An isoleucine flanked by two glutamates on one side and a tyrosine on the other marked the binding site on the target, a DUF2384 domain-containing protein. The binder was a 121-residue nanobody.

Target sequence: MNNEELKHKIHSMASSTLTEEIYISPVGLLMKIGVLSAKDYEDWRCGRVPYLEKVCKANLRKLSFIMKELRAYALENQLKPSWTAYNRWGVKGKKIPLRFSKSGDALIEKAYATHYVANTANNVR

Starting nanobody: QWQLVESGGGLVQAGGSLRLSCTASGFTVRTHTMGWYRQTAGNEREWVAFILPDGDTLYADSVEGRFTISRDNAKNTVYLQMNSLKPEDTAVYYCAAKRKRRGRPSRDLYWGQGTPVTVSS

Modelled complex:
Amino acid sequence: MNNEELKHKIHSMASSTLTEEIYISPVGLLMKIGVLSAKDYEDWRCGRVPYLEKVCKANLRKLSFIMKELRAYALENQLKPSWTAYNRWGVKGKKIPLRFSKSGDALIEKAYATHYVANTANNVR
Amino acid sequence: QWQLVESGGGLVQAGGSLRLSCTASGFTVRTHTMGWYRQTAGNEREWVAFILPDGDTLYADSVEGRFTISRDNAKNTVYLQMNSLKPEDTAVYYCAAKRKRRGRPSRDLYWGQGTPVTVSS
């Protein structure tokens, strides 16, 4: 899949997510486009792998492209960024942060942990 | 039948604090995305904060570091602690719950009646 096809898929899957949810997470998008399996996500959340990118089914260049295109989609659609901590599941009493990237670079880590929230939603009353 | 009952709004000086409460009935807050929106006259509702079922919290940039969303699952209640309040935080604050719809996609929100907050300079 070339970069133009991947860009279209990312924007399409992000739009699809917003019909189902009021926010987009990068991790959720990676699962929706098939780069990250539910099993590998669980292994990462439970601390069984050292960083998320190790179990992603794409090279680092492609993952960087996906993250860039998601940020572009969020800007184009006026989504509000919100950082949240991702902590290890199954550890009582303490919060052990998980690592996303091979490098551990602070900007890359922040990018993976940033959710994009729709400012408006359908009203049901 | 779902119900959201908000309380805790009022008048406060800039720099002050308020704590909003939202008690839910008809569903369990633990298993739903819950949050707060706010609205000024003539504008659309603006997202403020969410607490997700897994406990993760999300904040709008304008309130991050000043507001804290939390929940008490035993009381089926969601809170918004608002610190370092500014005049631009003046709005009607609405509790919101994401509805679950069996077998189909949905981002519909169920709303409370709103609680007004006024921050004087």

All structures and binding changes here were computed predictions, not observations. Numbering is sequential along each chain and follows no antibody scheme.

## Candidate 1: Lys98

Changing lysine 98 to asparagine shortened a CDR3 side chain that lay against target Glu21. Given this substitution, the binder was predicted to bind worse. Asn98 hydrogen-bonded to Glu21, but contacts elsewhere with target Asn122 and Val124 disappeared. A short polar group probably replaced lysine's hydrocarbon stem poorly.

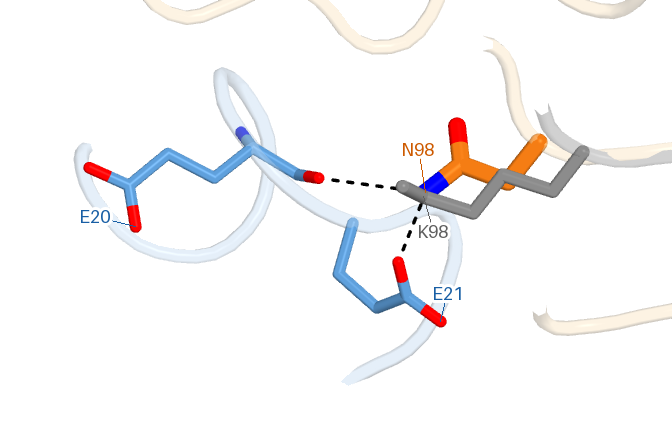
Lysine 98 (gray) to asparagine (orange), with target Glu20 and Glu21 (blue). Here and below, any dashes link polar atoms that lie close in one sampled model; the text counts only contacts that most of the models share.

## Candidate 2: Ser106

Serine 106 to glycine altered a CDR3 residue that grazed target Thr19, Glu20 and Glu21. After the substitution, modelled binding was tighter, and this became the baseline. Gly106 made backbone-to-backbone hydrogen bonds with target Leu18 and Thr19, suggesting that glycine let the loop approach that helix.

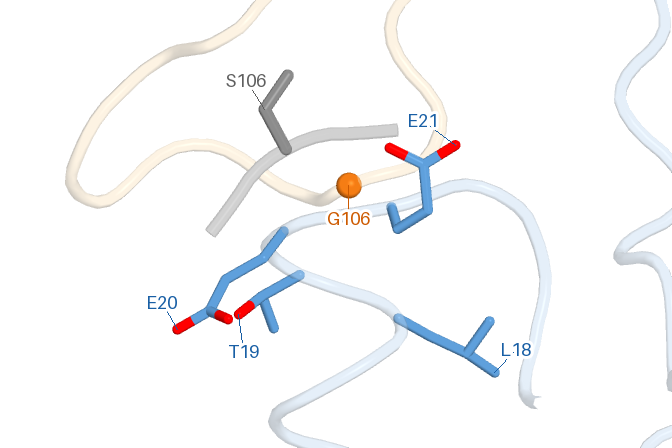
Serine 106 to glycine near target Leu18 to Glu21, with the old binder overlaid on the new pose.

## Candidate 3: Leu109

Leucine 109 to phenylalanine enlarged a CDR3 residue resting on target Ile22 and Thr120. The variant was expected to associate far less readily than the baseline. No reliable pose emerged; the rigid ring may have been too bulky.

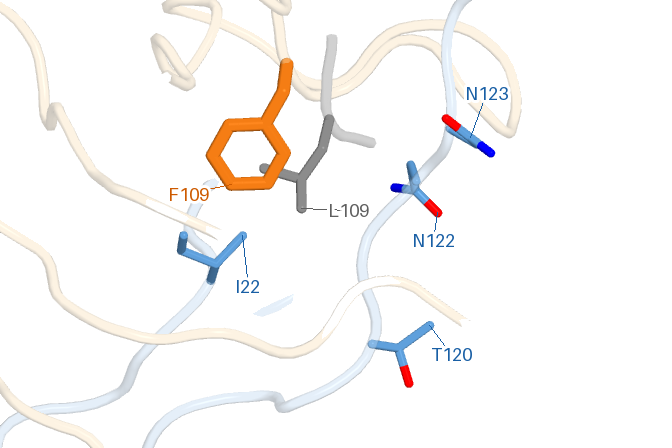
Leucine 109 to phenylalanine, with target Ile22 and Thr120.

## Candidate 4: Lys98, Pro105, Leu109

This candidate combined lysine 98 to alanine, proline 105 to arginine and leucine 109 to alanine. On the target, the lysine had touched Glu21, the leucine Ile22 and Thr120, and the proline, faintly, Leu18 and Thr19. With these installed, it was predicted to be a far inferior binder. The pose shifted: Ala98 reached target Ile22, while Arg105 and Ala109 only brushed the target's tail. Lost leucine packing was a plausible but unisolated cause.

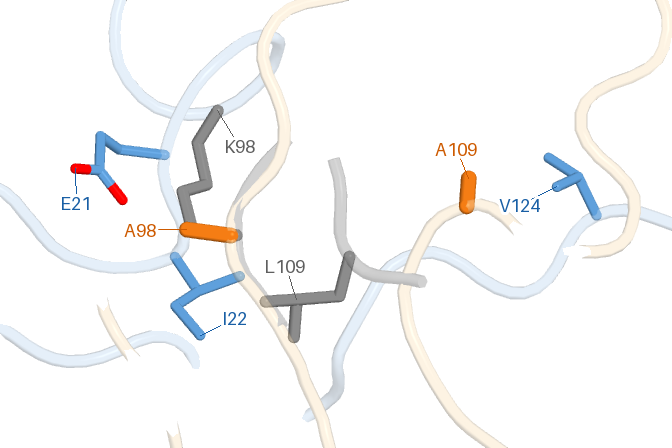
Leucine 109 and lysine 98 to alanine near target Glu21, Ile22 and Val124, with the old binder overlaid on the new pose.

## Candidate 5: Thr33, Thr57, Arg104

Threonine 33 to histidine came with threonine 57 to glutamine and arginine 104 to glutamine. Thr33 in CDR1 had hydrogen-bonded to target Glu21 and the Thr57 backbone to target Thr84, while Arg104 skimmed target Thr19. The computed effect on affinity was strongly detrimental. Without a dependable pose, contacts could not explain why.

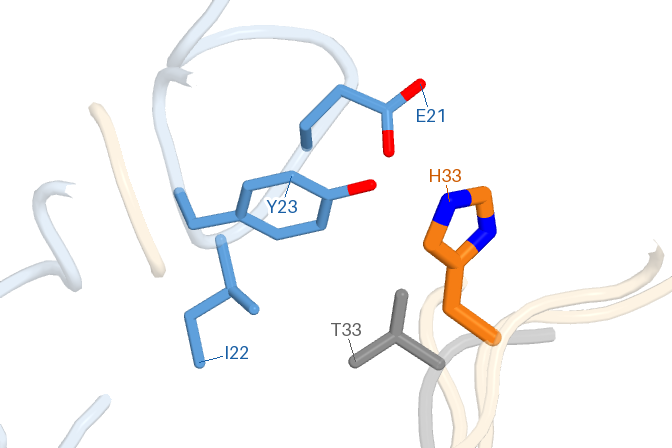
Threonine 33 to histidine, with target Glu21, Ile22 and Tyr23.

## Candidate 6: Arg107

Arginine 107 to isoleucine replaced a CDR3 residue that lay against target Ala118 and Thr120 and made a backbone hydrogen bond to target Asn123. The complex was predicted to hold far less tightly than the baseline. Its arrangement was uncertain, but a short, branched side chain presumably lacked arginine's reach and polar tip.

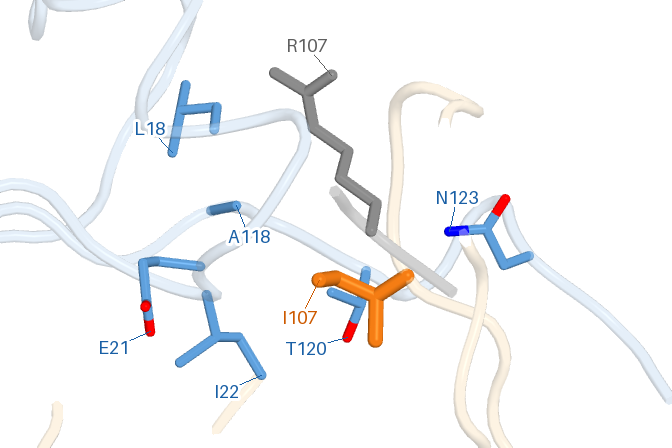
Arginine 107 to isoleucine, with target Ala118, Thr120 and Asn123.

## Candidate 7: Asp56, Lys98, Arg99

Aspartate 56 to lysine, lysine 98 to tyrosine and arginine 99 to glutamate changed residues touching target Thr84, Glu21 and Arg125, respectively. Given all three, the binder was expected to bind far worse. It could not be placed reliably, leaving the cause unresolved.

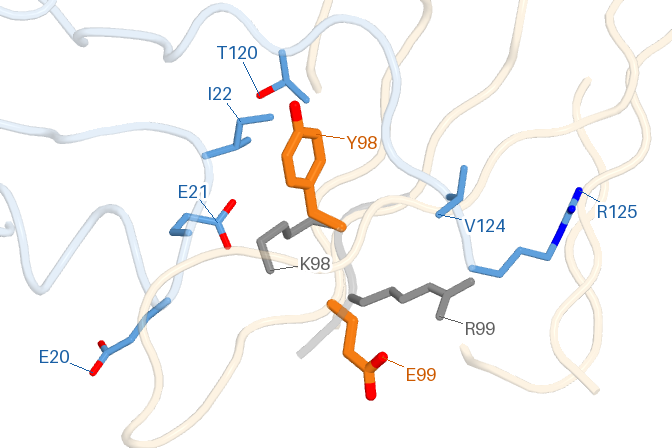
Lysine 98 to tyrosine and arginine 99 to glutamate near target Glu21 and Arg125, overlaid on the earlier pose.

## Candidate 8: Arg99

Arginine 99 to aspartate reversed the charge of a CDR3 residue lying against the similarly positive target Arg125. After the substitution, modelled binding was looser. Asp99 found no lasting partner, so arginine's packing may have outweighed the repulsion.

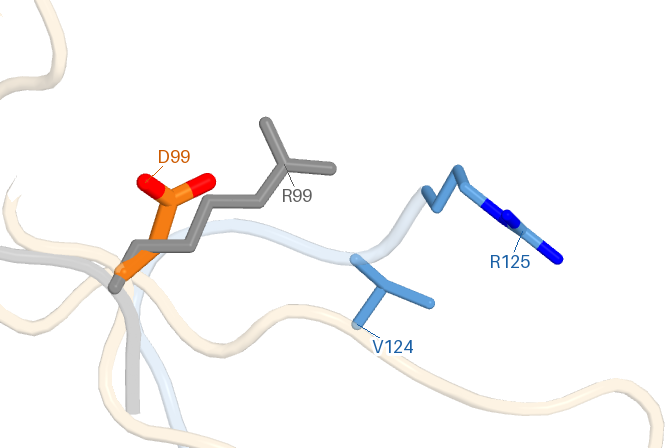
Arginine 99 to aspartate, with target Val124 and Arg125.

## Candidate 9: Asp56, Thr57, Asp108

Aspartate 56 to glycine and threonine 57 to proline, both CDR2 contacts of target Thr84, accompanied aspartate 108 to leucine, where CDR3 had grazed target Asn123. The variant was predicted to associate far more readily and became the baseline. Pro57 kept the backbone hydrogen bond to Thr84, which Gly56 hardly touched. Leu108 settled against target Thr19, Glu20 and Glu21, and binder Arg102 engaged the first two. Exchanging an acid for a hydrophobic group near those glutamates plausibly helped, though no substitution was tested alone.

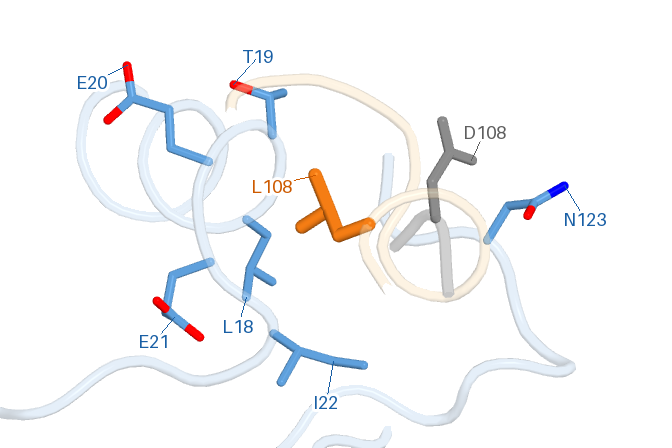
Aspartate 108 to leucine, with target Thr19, Glu20, Glu21 and Asn123.

## Candidate 10: Pro57, Arg102, Leu108

Proline 57 to asparagine, arginine 102 to leucine and leucine 108 to isoleucine altered those same contacts, including Arg102's salt bridge to target Glu20. With these installed, the computed result was an inferior binder. Asn57 retained the backbone bond, but Leu102 disengaged and Ile108 only skimmed target Asn123. Reduced contact around target Thr19 and Glu20 was the likely cost.

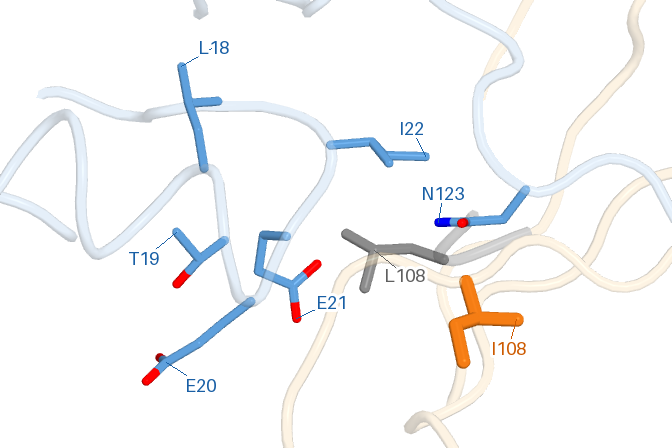
Leucine 108 to isoleucine, with target Thr19, Glu20 and Asn123.

## Candidate 11: Lys98

Lysine 98 to isoleucine replaced a residue now salt-bridged to target Glu21 and hydrogen-bonded to the target Glu20 backbone. The complex was predicted to hold more tightly and became the baseline. In a shifted pose, Ile98 met target Ile22 and binder Lys100 took over the salt bridge, while Arg102 let go of target Thr19 and Glu20. Hydrophobic packing apparently suited this position.

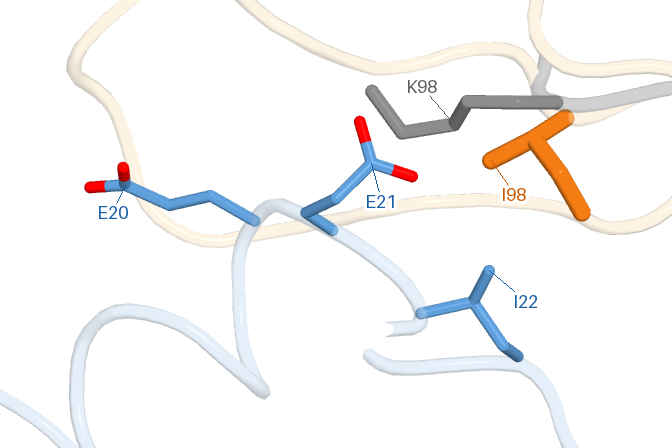
Lysine 98 to isoleucine, with target Glu20, Glu21 and Ile22.

## Candidate 12: Arg107

Arginine 107 to isoleucine was tried on this baseline, where the arginine lay along target Glu20 to Ile22 and hydrogen-bonded to the target backbone at Leu18, Glu21, Asn122 and Val124. Given isoleucine, the binder was expected to bind worse. Ile107 kept the packing on Glu20 to Ile22 but none of the hydrogen bonds, which probably explained the loss.

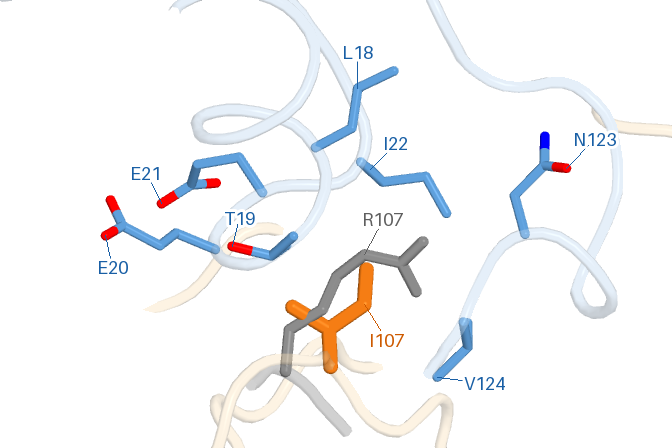
Arginine 107 to isoleucine, with target Leu18 to Ile22 and Val124.

## Candidate 13: Pro105

Proline 105 to arginine changed a CDR3 residue in faint contact with target Thr19 and Glu20. The variant was predicted to associate about as readily as the baseline and was not kept. Arg105 merely brushed target Arg125, consistent with a peripheral position.

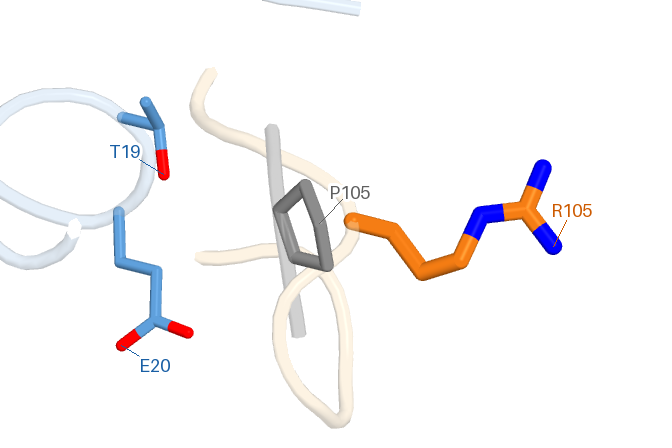
Proline 105 to arginine, with target Thr19 and Glu20.

## Candidate 14: Leu52

Leucine 52 to proline replaced a CDR2 contact with target Tyr23. Afterwards, modelled binding was far looser. No trustworthy pose resulted; proline may have both removed packing and distorted the backbone.

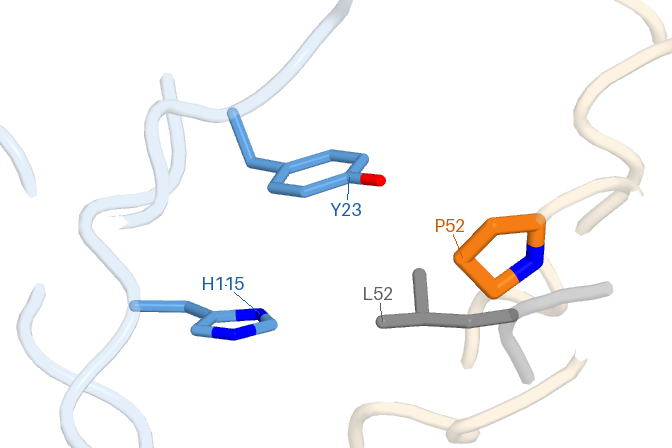
Leucine 52 to proline, with target Tyr23 and His115.

## Candidate 15: Leu109

Leucine 109 to lysine put a charge where the binder had packed against target Ile22 and Ala121 and made a backbone hydrogen bond to target Asn123. With lysine installed, the prediction was a far inferior binder. Lys109 only grazed target Asn123 and Val124, and binder Arg107 lost its hold on Val124. The nonpolar patch probably could not accommodate a charge.

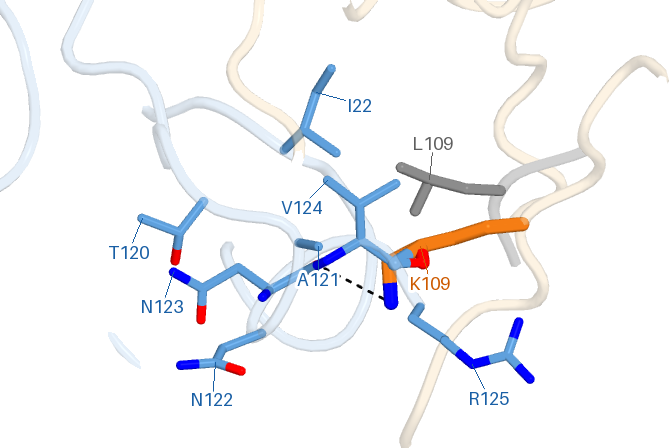
Leucine 109 to lysine, with target Ile22, Ala121, Asn123 and Val124.

## Candidate 16: Thr33, Phe50, Gly106

Threonine 33 to phenylalanine, phenylalanine 50 to arginine and glycine 106 to leucine came together. Thr33 had skimmed target Glu21 to Tyr23, Phe50 had covered target Ile22 and Val117, and Gly106 had bonded to the target Thr19 backbone. The expected effect on affinity was severely detrimental. The pose was unresolved, though lost aromatic packing or crowding at position 106 could have contributed.

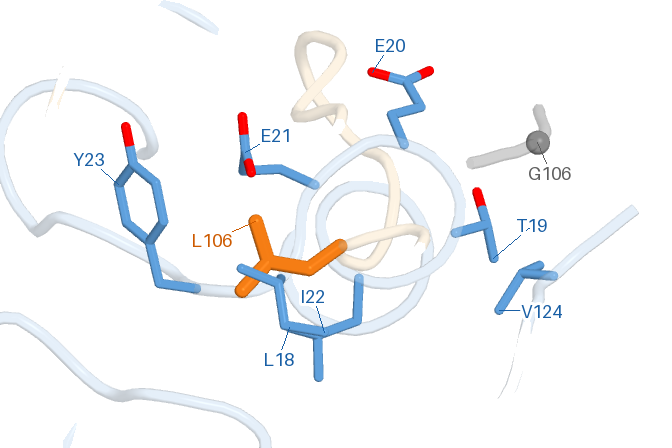
Glycine 106 to leucine near target Leu18 to Tyr23, overlaid on the earlier pose.

## Candidate 17: Lys100, Gly106, Arg107

Lysine 100 to arginine, glycine 106 to histidine and arginine 107 to valine changed three CDR3 contacts along target Leu18 to Ile22. The complex was predicted to hold far less tightly than the baseline. All three still touched that stretch, and Arg100 bonded to the target Glu20 backbone. The salt bridge to target Glu21 and the hydrogen bonds from binder positions 106 and 107 vanished, however, and any of these losses may have mattered.

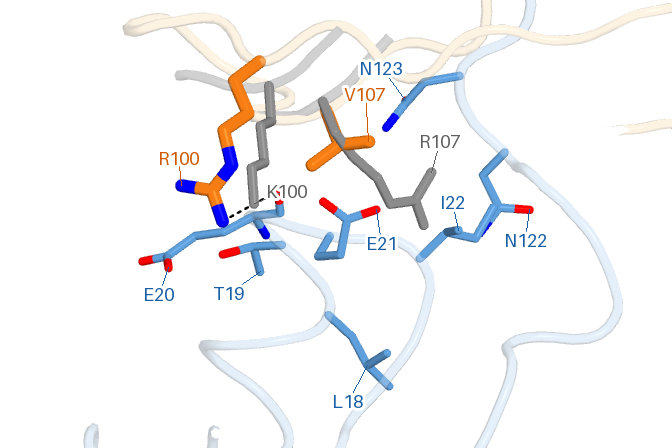
Arginine 107 to valine and lysine 100 to arginine, with target Leu18 to Ile22.

## What the predictions favored

Candidate 11 was best overall, with far better predicted binding than the start. It carried Gly56, Pro57, Ile98, Gly106 and Leu108.

Final nanobody: QWQLVESGGGLVQAGGSLRLSCTASGFTVRTHTMGWYRQTAGNEREWVAFILPDGGPLYADSVEGRFTISRDNAKNTVYLQMNSLKPEDTAVYYCAAIRKRRGRPGRLLYWGQGTPVTVSS

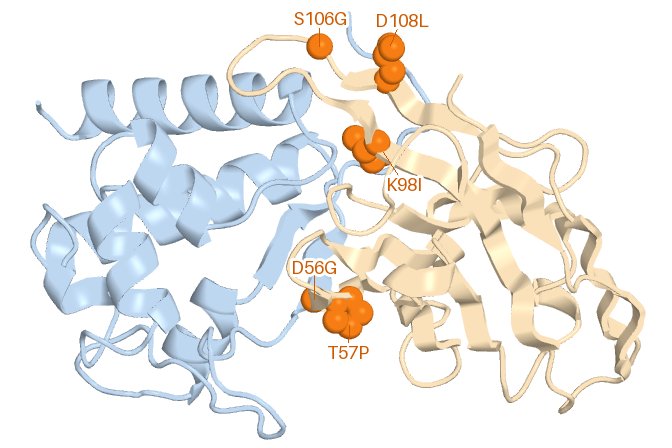
The final complex, with the target pale blue, the binder pale orange and side chains that differ from the start as orange spheres.

The predictions favored hydrophobic cover for target Ile22 from binder Phe50, Ile98 and Leu109, with Leu52 on neighboring target Tyr23. Along target Leu18 to Glu21, they favored glycine at binder position 106 for close backbone approach, arginine at 107 for hydrogen bonds reaching across to the target's tail, and a positive partner for Glu21, here Lys100. Gly56, Pro57 and Leu108 were supported only as a set.

Binder Trp47, Leu58 and the Tyr59 backbone lay on the target's strands, and framework Tyr37 and Trp111 met target Ala121, though none was varied. The predictions argued against a ring or a positive charge at binder position 109, short branched residues at 107, proline at 52, asparagine at 98 and aspartate at 99.